# Shaping a minibinder against the toxin CcdB

Target, CcdB: MQFIVYQYKRASHYKMFVDVQSDIVETPKRRMVIPLIESHHLSEKVNKTLFPLIRIDSEDYRLMTTELSSVPAEVIGEAIADLGDYADEIKDAINLMFWGI

Starting binder: NAALIAALERRIAVDEELLEAAAANPNPRRARLRRFFRRDARRFIREDRQRIRALRRGETPPPGDGFSPDATEAMVRDAIDQAEGIIELLRQ

The site centers on the target loop from Y8 to Y14, together with target residues I37 to K45 and S70 to V75. The 92-residue binder meets it with three helices and a loop. We rank each mutant against the reference, the best design so far. All structures and binding effects are computed estimates, untested by experiment.

## 1. D78→F

Problem: Does the D78→F mutant show enhanced predicted affinity over the reference?

Solution: No, diminished. On binder helix 3, D78 forms a salt bridge with target R10. Phenylalanine touches more target residues, adding Y8, S12 and V75, but that apparently cannot replace the charge pair.

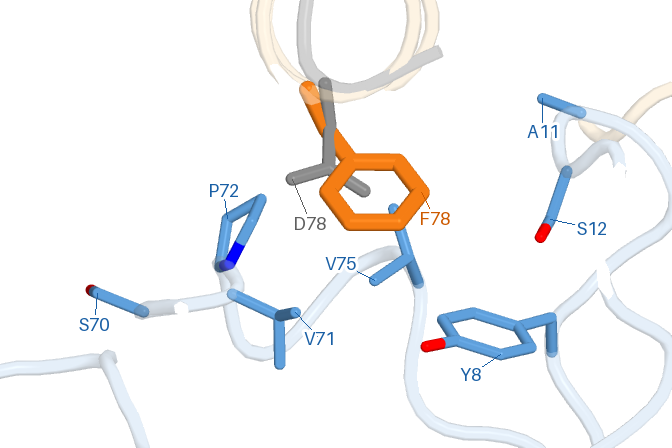
D78→F, old side chain gray and new orange, with target residues including Y8, V71 and P72 in blue. Each close-up shows one of several predicted models, with close polar atoms joined by dashes; the discussion ignores those that don't recur across predictions.

## 2. T72→L

Problem: If you try T72→L, what outcome do you anticipate?

Solution: A steep predicted decline. The binder's loop threonine hydrogen-bonds to target E74, and with leucine no reliable binding pose emerges. Losing the hydroxyl that partners this carboxylate is a likely cause.

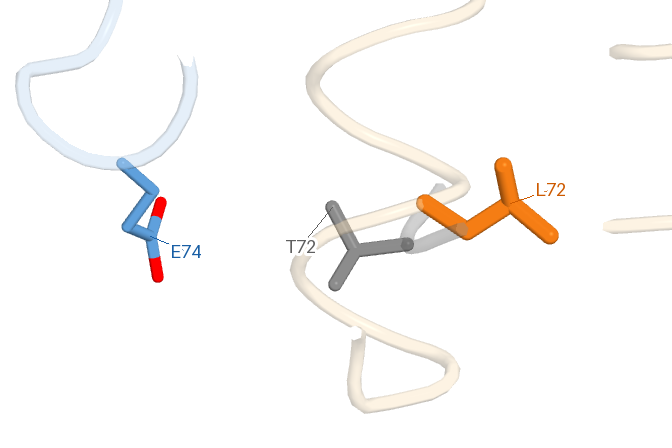
T72→L beside target E74.

## 3. S68→P

Problem: Does S68→P improve recognition of the target?

Solution: Yes, predicted recognition improves, and we carry the change forward. Serine has no steady target contact, while proline grazes target K9 and R10. Neighboring binder F67 now settles against target R10 and A11, suggesting that proline's rigid ring organizes the binder loop.

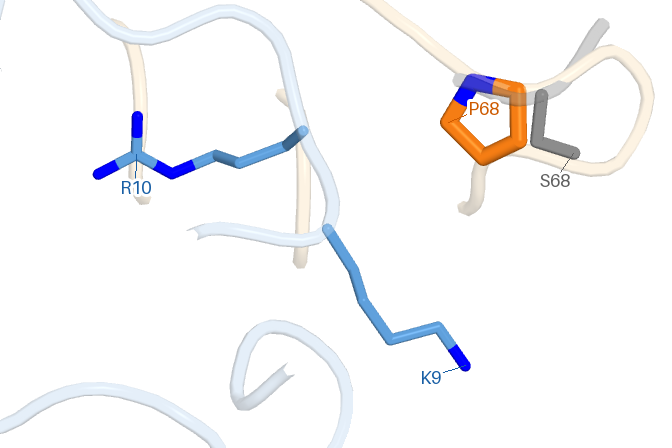
S68→P with target K9 and R10.

## 4. R11→F

Problem: Imagine a binder differing from the reference only by R11→F. How does its affinity compare?

Solution: Predicted affinity is higher, and this becomes the reference. On binder helix 1, arginine only brushes target A11, whereas phenylalanine rests against it. A nonpolar ring plausibly suits that methyl group, although binder M75 and A79 lose contact with target R10.

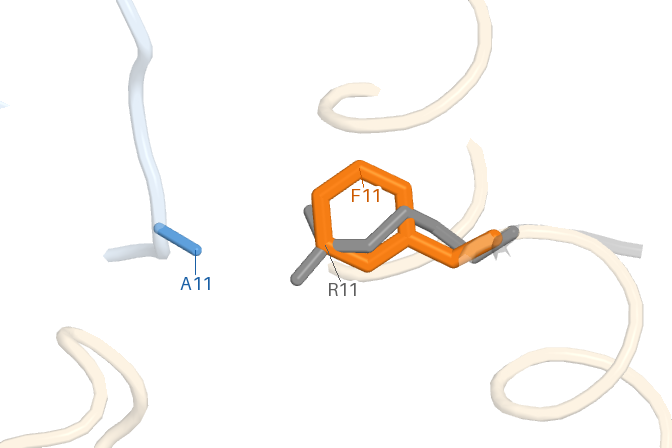
R11→F next to target A11.

## 5. D15→G

Problem: Any binding benefit from D15→G?

Solution: No predicted benefit and no harm, so the reference stands. Binder helix 1 loses its hydrogen bond to target H13, while binder F37 gains a backbone hydrogen bond with that histidine, which may compensate.

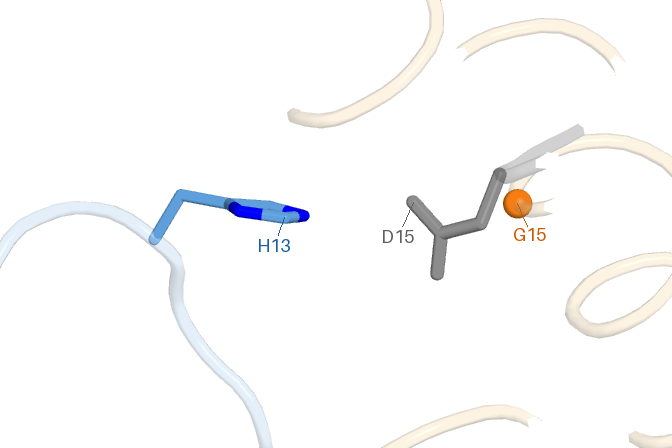
D15→G with target H13.

## 6. D78→I

Problem: True or false: compared with the reference, D78→I alters binding very little.

Solution: False; predicted binding deteriorates sharply. The mutant cannot be placed confidently on the target. Like phenylalanine, isoleucine cannot pair with target R10, which again suggests that the negative charge matters. Its branching near the backbone may also strain the helix.

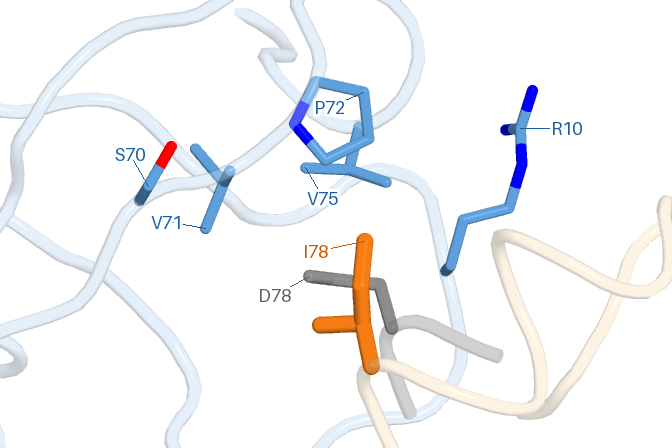
D78→I among target R10, V71, P72 and V75.

## 7. L33→H

Problem: Does the L33→H mutant show enhanced affinity?

Solution: No, modeled affinity is diminished. On binder helix 2, L33 leans on target L42 and shares a backbone-to-backbone hydrogen bond with target H41. Histidine keeps the first contact but loses the bond, perhaps because its polar ring seats differently.

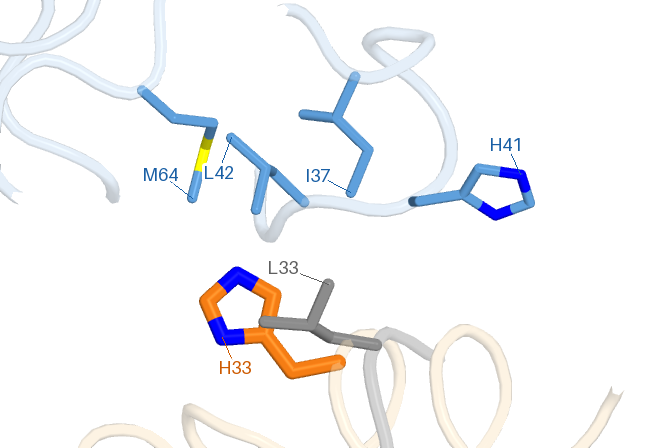
L33→H with target I37, H41, L42 and M64.

## 8. G66→E

Problem: What would you expect for binding if you tried G66→E?

Solution: A predicted decline. In the binder loop, the G66 backbone hydrogen-bonds to the backbones of target R10 and A11. Glutamate lies against A11 and keeps only that bond. A side chain probably hinders the close approach that glycine allows.

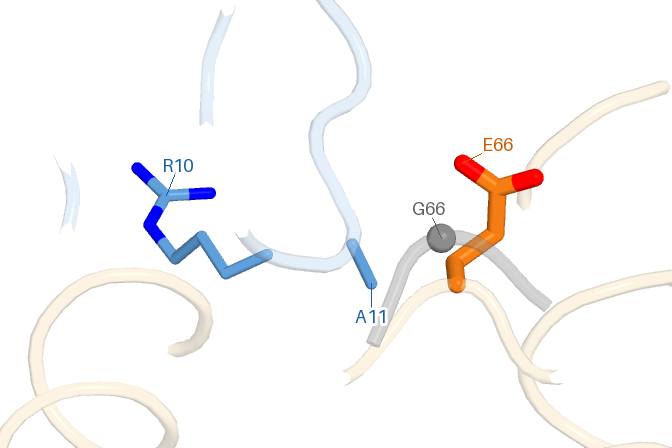
G66→E beside target R10 and A11.

## 9. I86→V

Problem: Does I86→V confer improved recognition?

Solution: No; predicted recognition is essentially unaffected, and we keep isoleucine. From binder helix 3, both side chains contact target H13 and Y14, so the extra carbon seems dispensable.

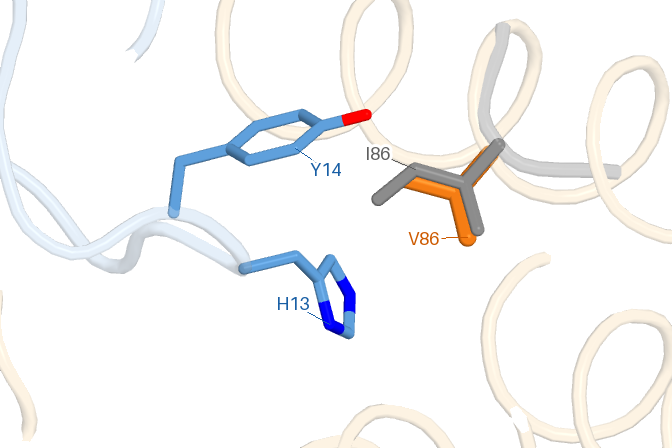
I86→V with target H13 and Y14.

## 10. A41→E

Problem: Picture the reference with just A41→E added. How does affinity compare?

Solution: It is predicted to be far lower. On binder helix 2, A41 lightly touches target H13, and the mutant finds no convincing pose. There may be too little room for a long, charged side chain.

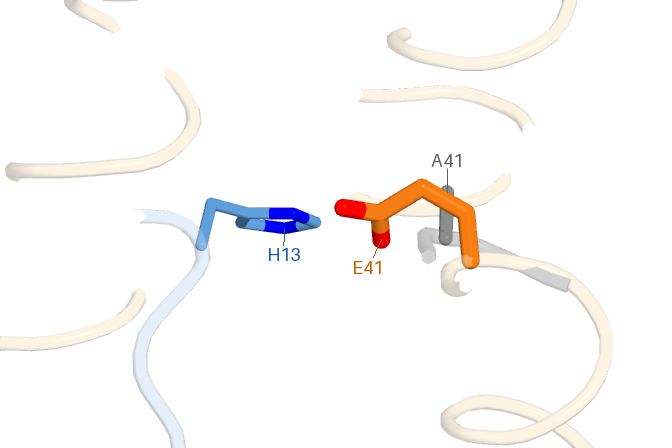
A41→E near target H13, with the mutant laid onto the reference pose.

## 11. G66→Y

Problem: Is there any binding benefit from G66→Y?

Solution: None; it is a severe predicted liability. Glycine bonds to the backbone of target R10 and A11, but tyrosine leaves the binder's placement uncertain. Together with glutamate, this suggests that the position resists side chains, especially bulky ones.

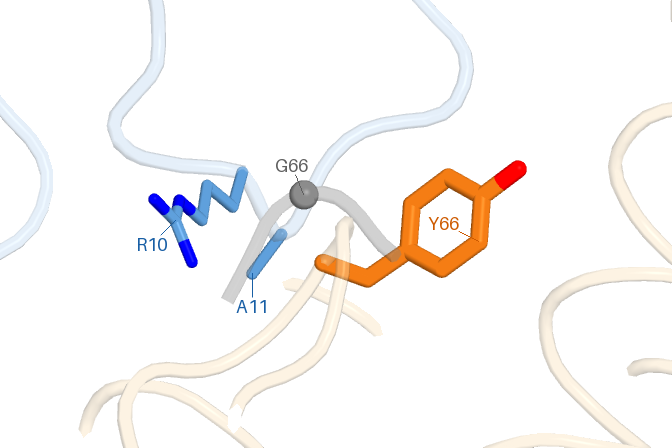
G66→Y with target R10 and A11.

## 12. D65→P

Problem: True or false: D65→P makes little difference to binding.

Solution: False; modeled binding deteriorates. This binder loop position loses its faint contact with target A11. Elsewhere, binder M75 gains contact with target R10, but binder R32 loses a salt bridge to target E44. Proline may distort the loop, though the local contacts explain little.

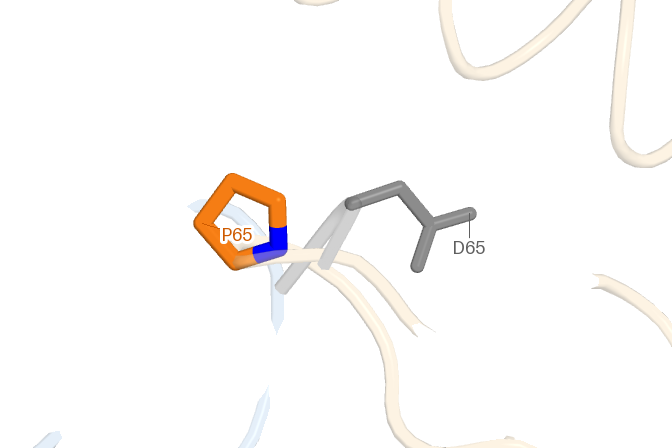
D65→P, with no target residue close enough to draw.

## 13. Q82→L

Problem: Does Q82→L enhance affinity over the reference?

Solution: No, predicted affinity is greatly diminished. From binder helix 3, Q82 nestles among target R10, S12 and Y14, hydrogen-bonding to target S12 and the H13 backbone. Leucine's side chain can make neither bond, which likely explains why no dependable pose appears.

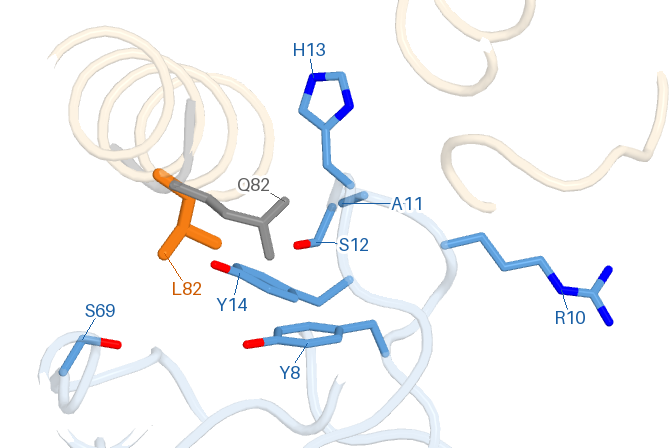
Q82→L among target residues including R10, S12, H13 and Y14.

## 14. L33→N

Problem: If you try L33→N, what do you anticipate?

Solution: A large predicted decline. Asparagine hydrogen-bonds to the target H41 backbone, but gives up leucine's backbone-to-backbone bond and its contact with target L42. Binder R32 loses its bonds to target L42 and E44, and binder F36 leaves target I37. Since both polar replacements fare worse, leucine's nonpolar bulk probably seats this part of helix 2.

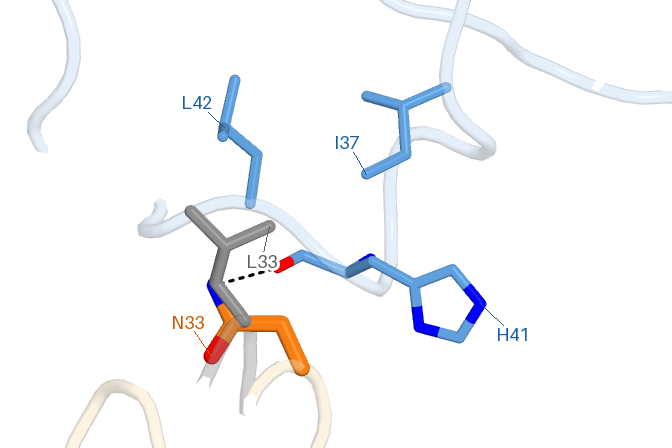
L33→N with target I37, H41 and L42.

## 15. A83→T

Problem: Does A83→T confer improved recognition of CcdB?

Solution: Yes, computed recognition improves, and the change joins the reference. On binder helix 3, alanine scarcely reaches target H13. Threonine presses against it and adds a hydrogen bond, so a small polar side chain appears to suit this histidine.

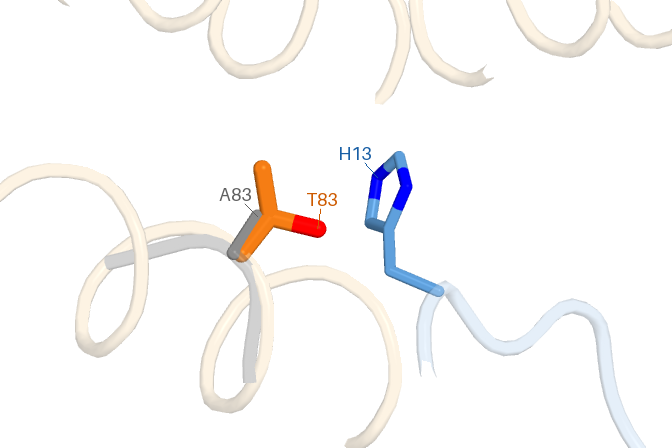
A83→T beside target H13.

## 16. F67→L

Problem: Suppose the only difference from the reference is F67→L. How does affinity compare?

Solution: Predicted affinity is much lower. The binder's loop phenylalanine lies against target R10 and A11, whereas leucine merely skims target K9 and R10. Despite some new contacts elsewhere, binder F11, G66 and D78 lose their links to target A11, R10 and V75, respectively. The broad ring seems to brace its surroundings.

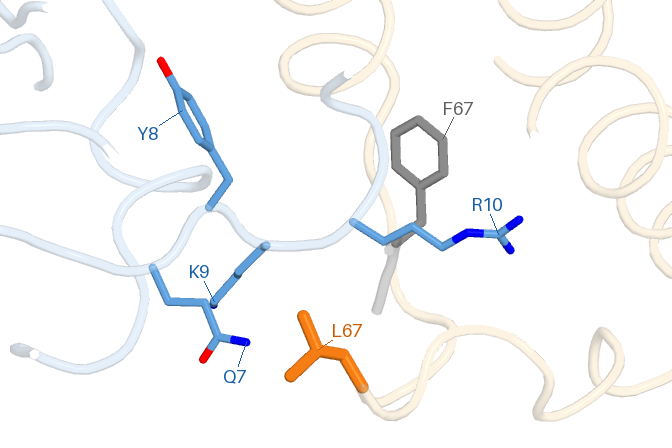
F67→L near target Q7 to R10, with the old binder laid onto the new pose.

## 17. D15→T

Problem: Any benefit to binding from D15→T?

Solution: None; it is predicted to be a major liability. Binder positions 15 and 40 both lose hydrogen bonds to target H13, and binder G66 loses its bond to target R10, although binder D78 gains contact with target V71. Because glycine is tolerated here, losing aspartate's own bond cannot be the whole explanation. Threonine's branched side chain may disturb its neighbors.

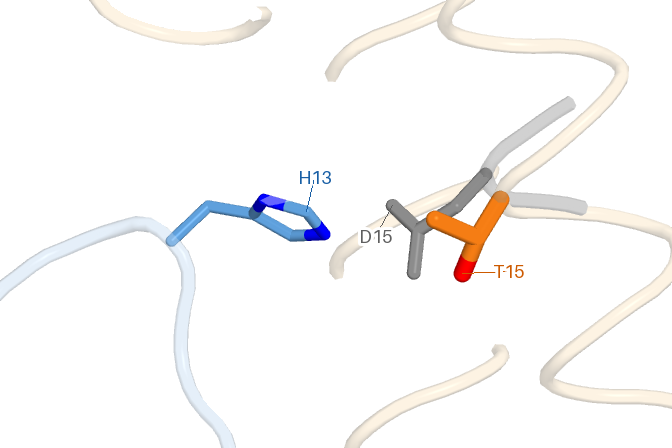
D15→T with target H13.

## What CcdB wants from a binder

The best design carries R11→F + S68→P + A83→T and ranks far above the start in predicted binding.

Its sequence: NAALIAALERFIAVDEELLEAAAANPNPRRARLRRFFRRDARRFIREDRQRIRALRRGETPPPGDGFPPDATEAMVRDAIDQTEGIIELLRQ

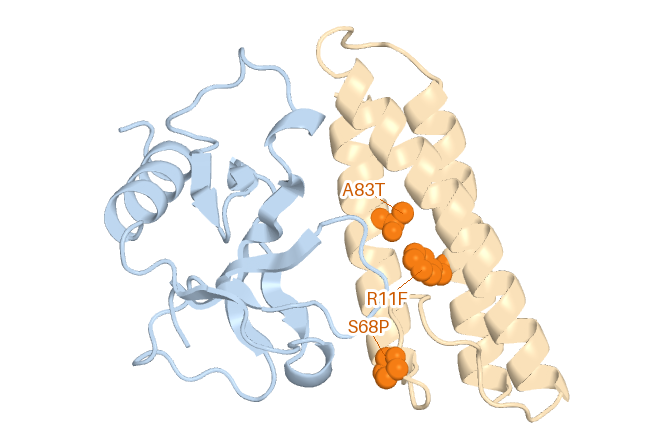
The final complex, target pale blue and binder pale orange, with the side chains from R11→F + S68→P + A83→T as orange spheres.

The predictions favor specific polar partners: binder D78 as an acid for target R10, Q82 as a hydrogen-bonding amide for target S12 and the H13 backbone, T83 for target H13, and T72 for target E74.

They also favor well-placed nonpolar groups: binder F11 and F67 as aromatic rings around target A11, and L33 against target L42. Binder R32, F36, F37, D40 and F44 add to the modeled interface, but no mutant tests them. The binder loop does best with aspartate at 65, glycine at 66 and proline at 68, while position 86 accepts isoleucine or valine.

In the binder, the predictions argue against hydrophobic replacements at 72, 78 and 82, polar ones at 33, glutamate at 41, proline at 65, added bulk at 66 and leucine at 67. Position 15 tolerates glycine but not threonine, so judge each change by its effect on neighboring contacts as well as its own.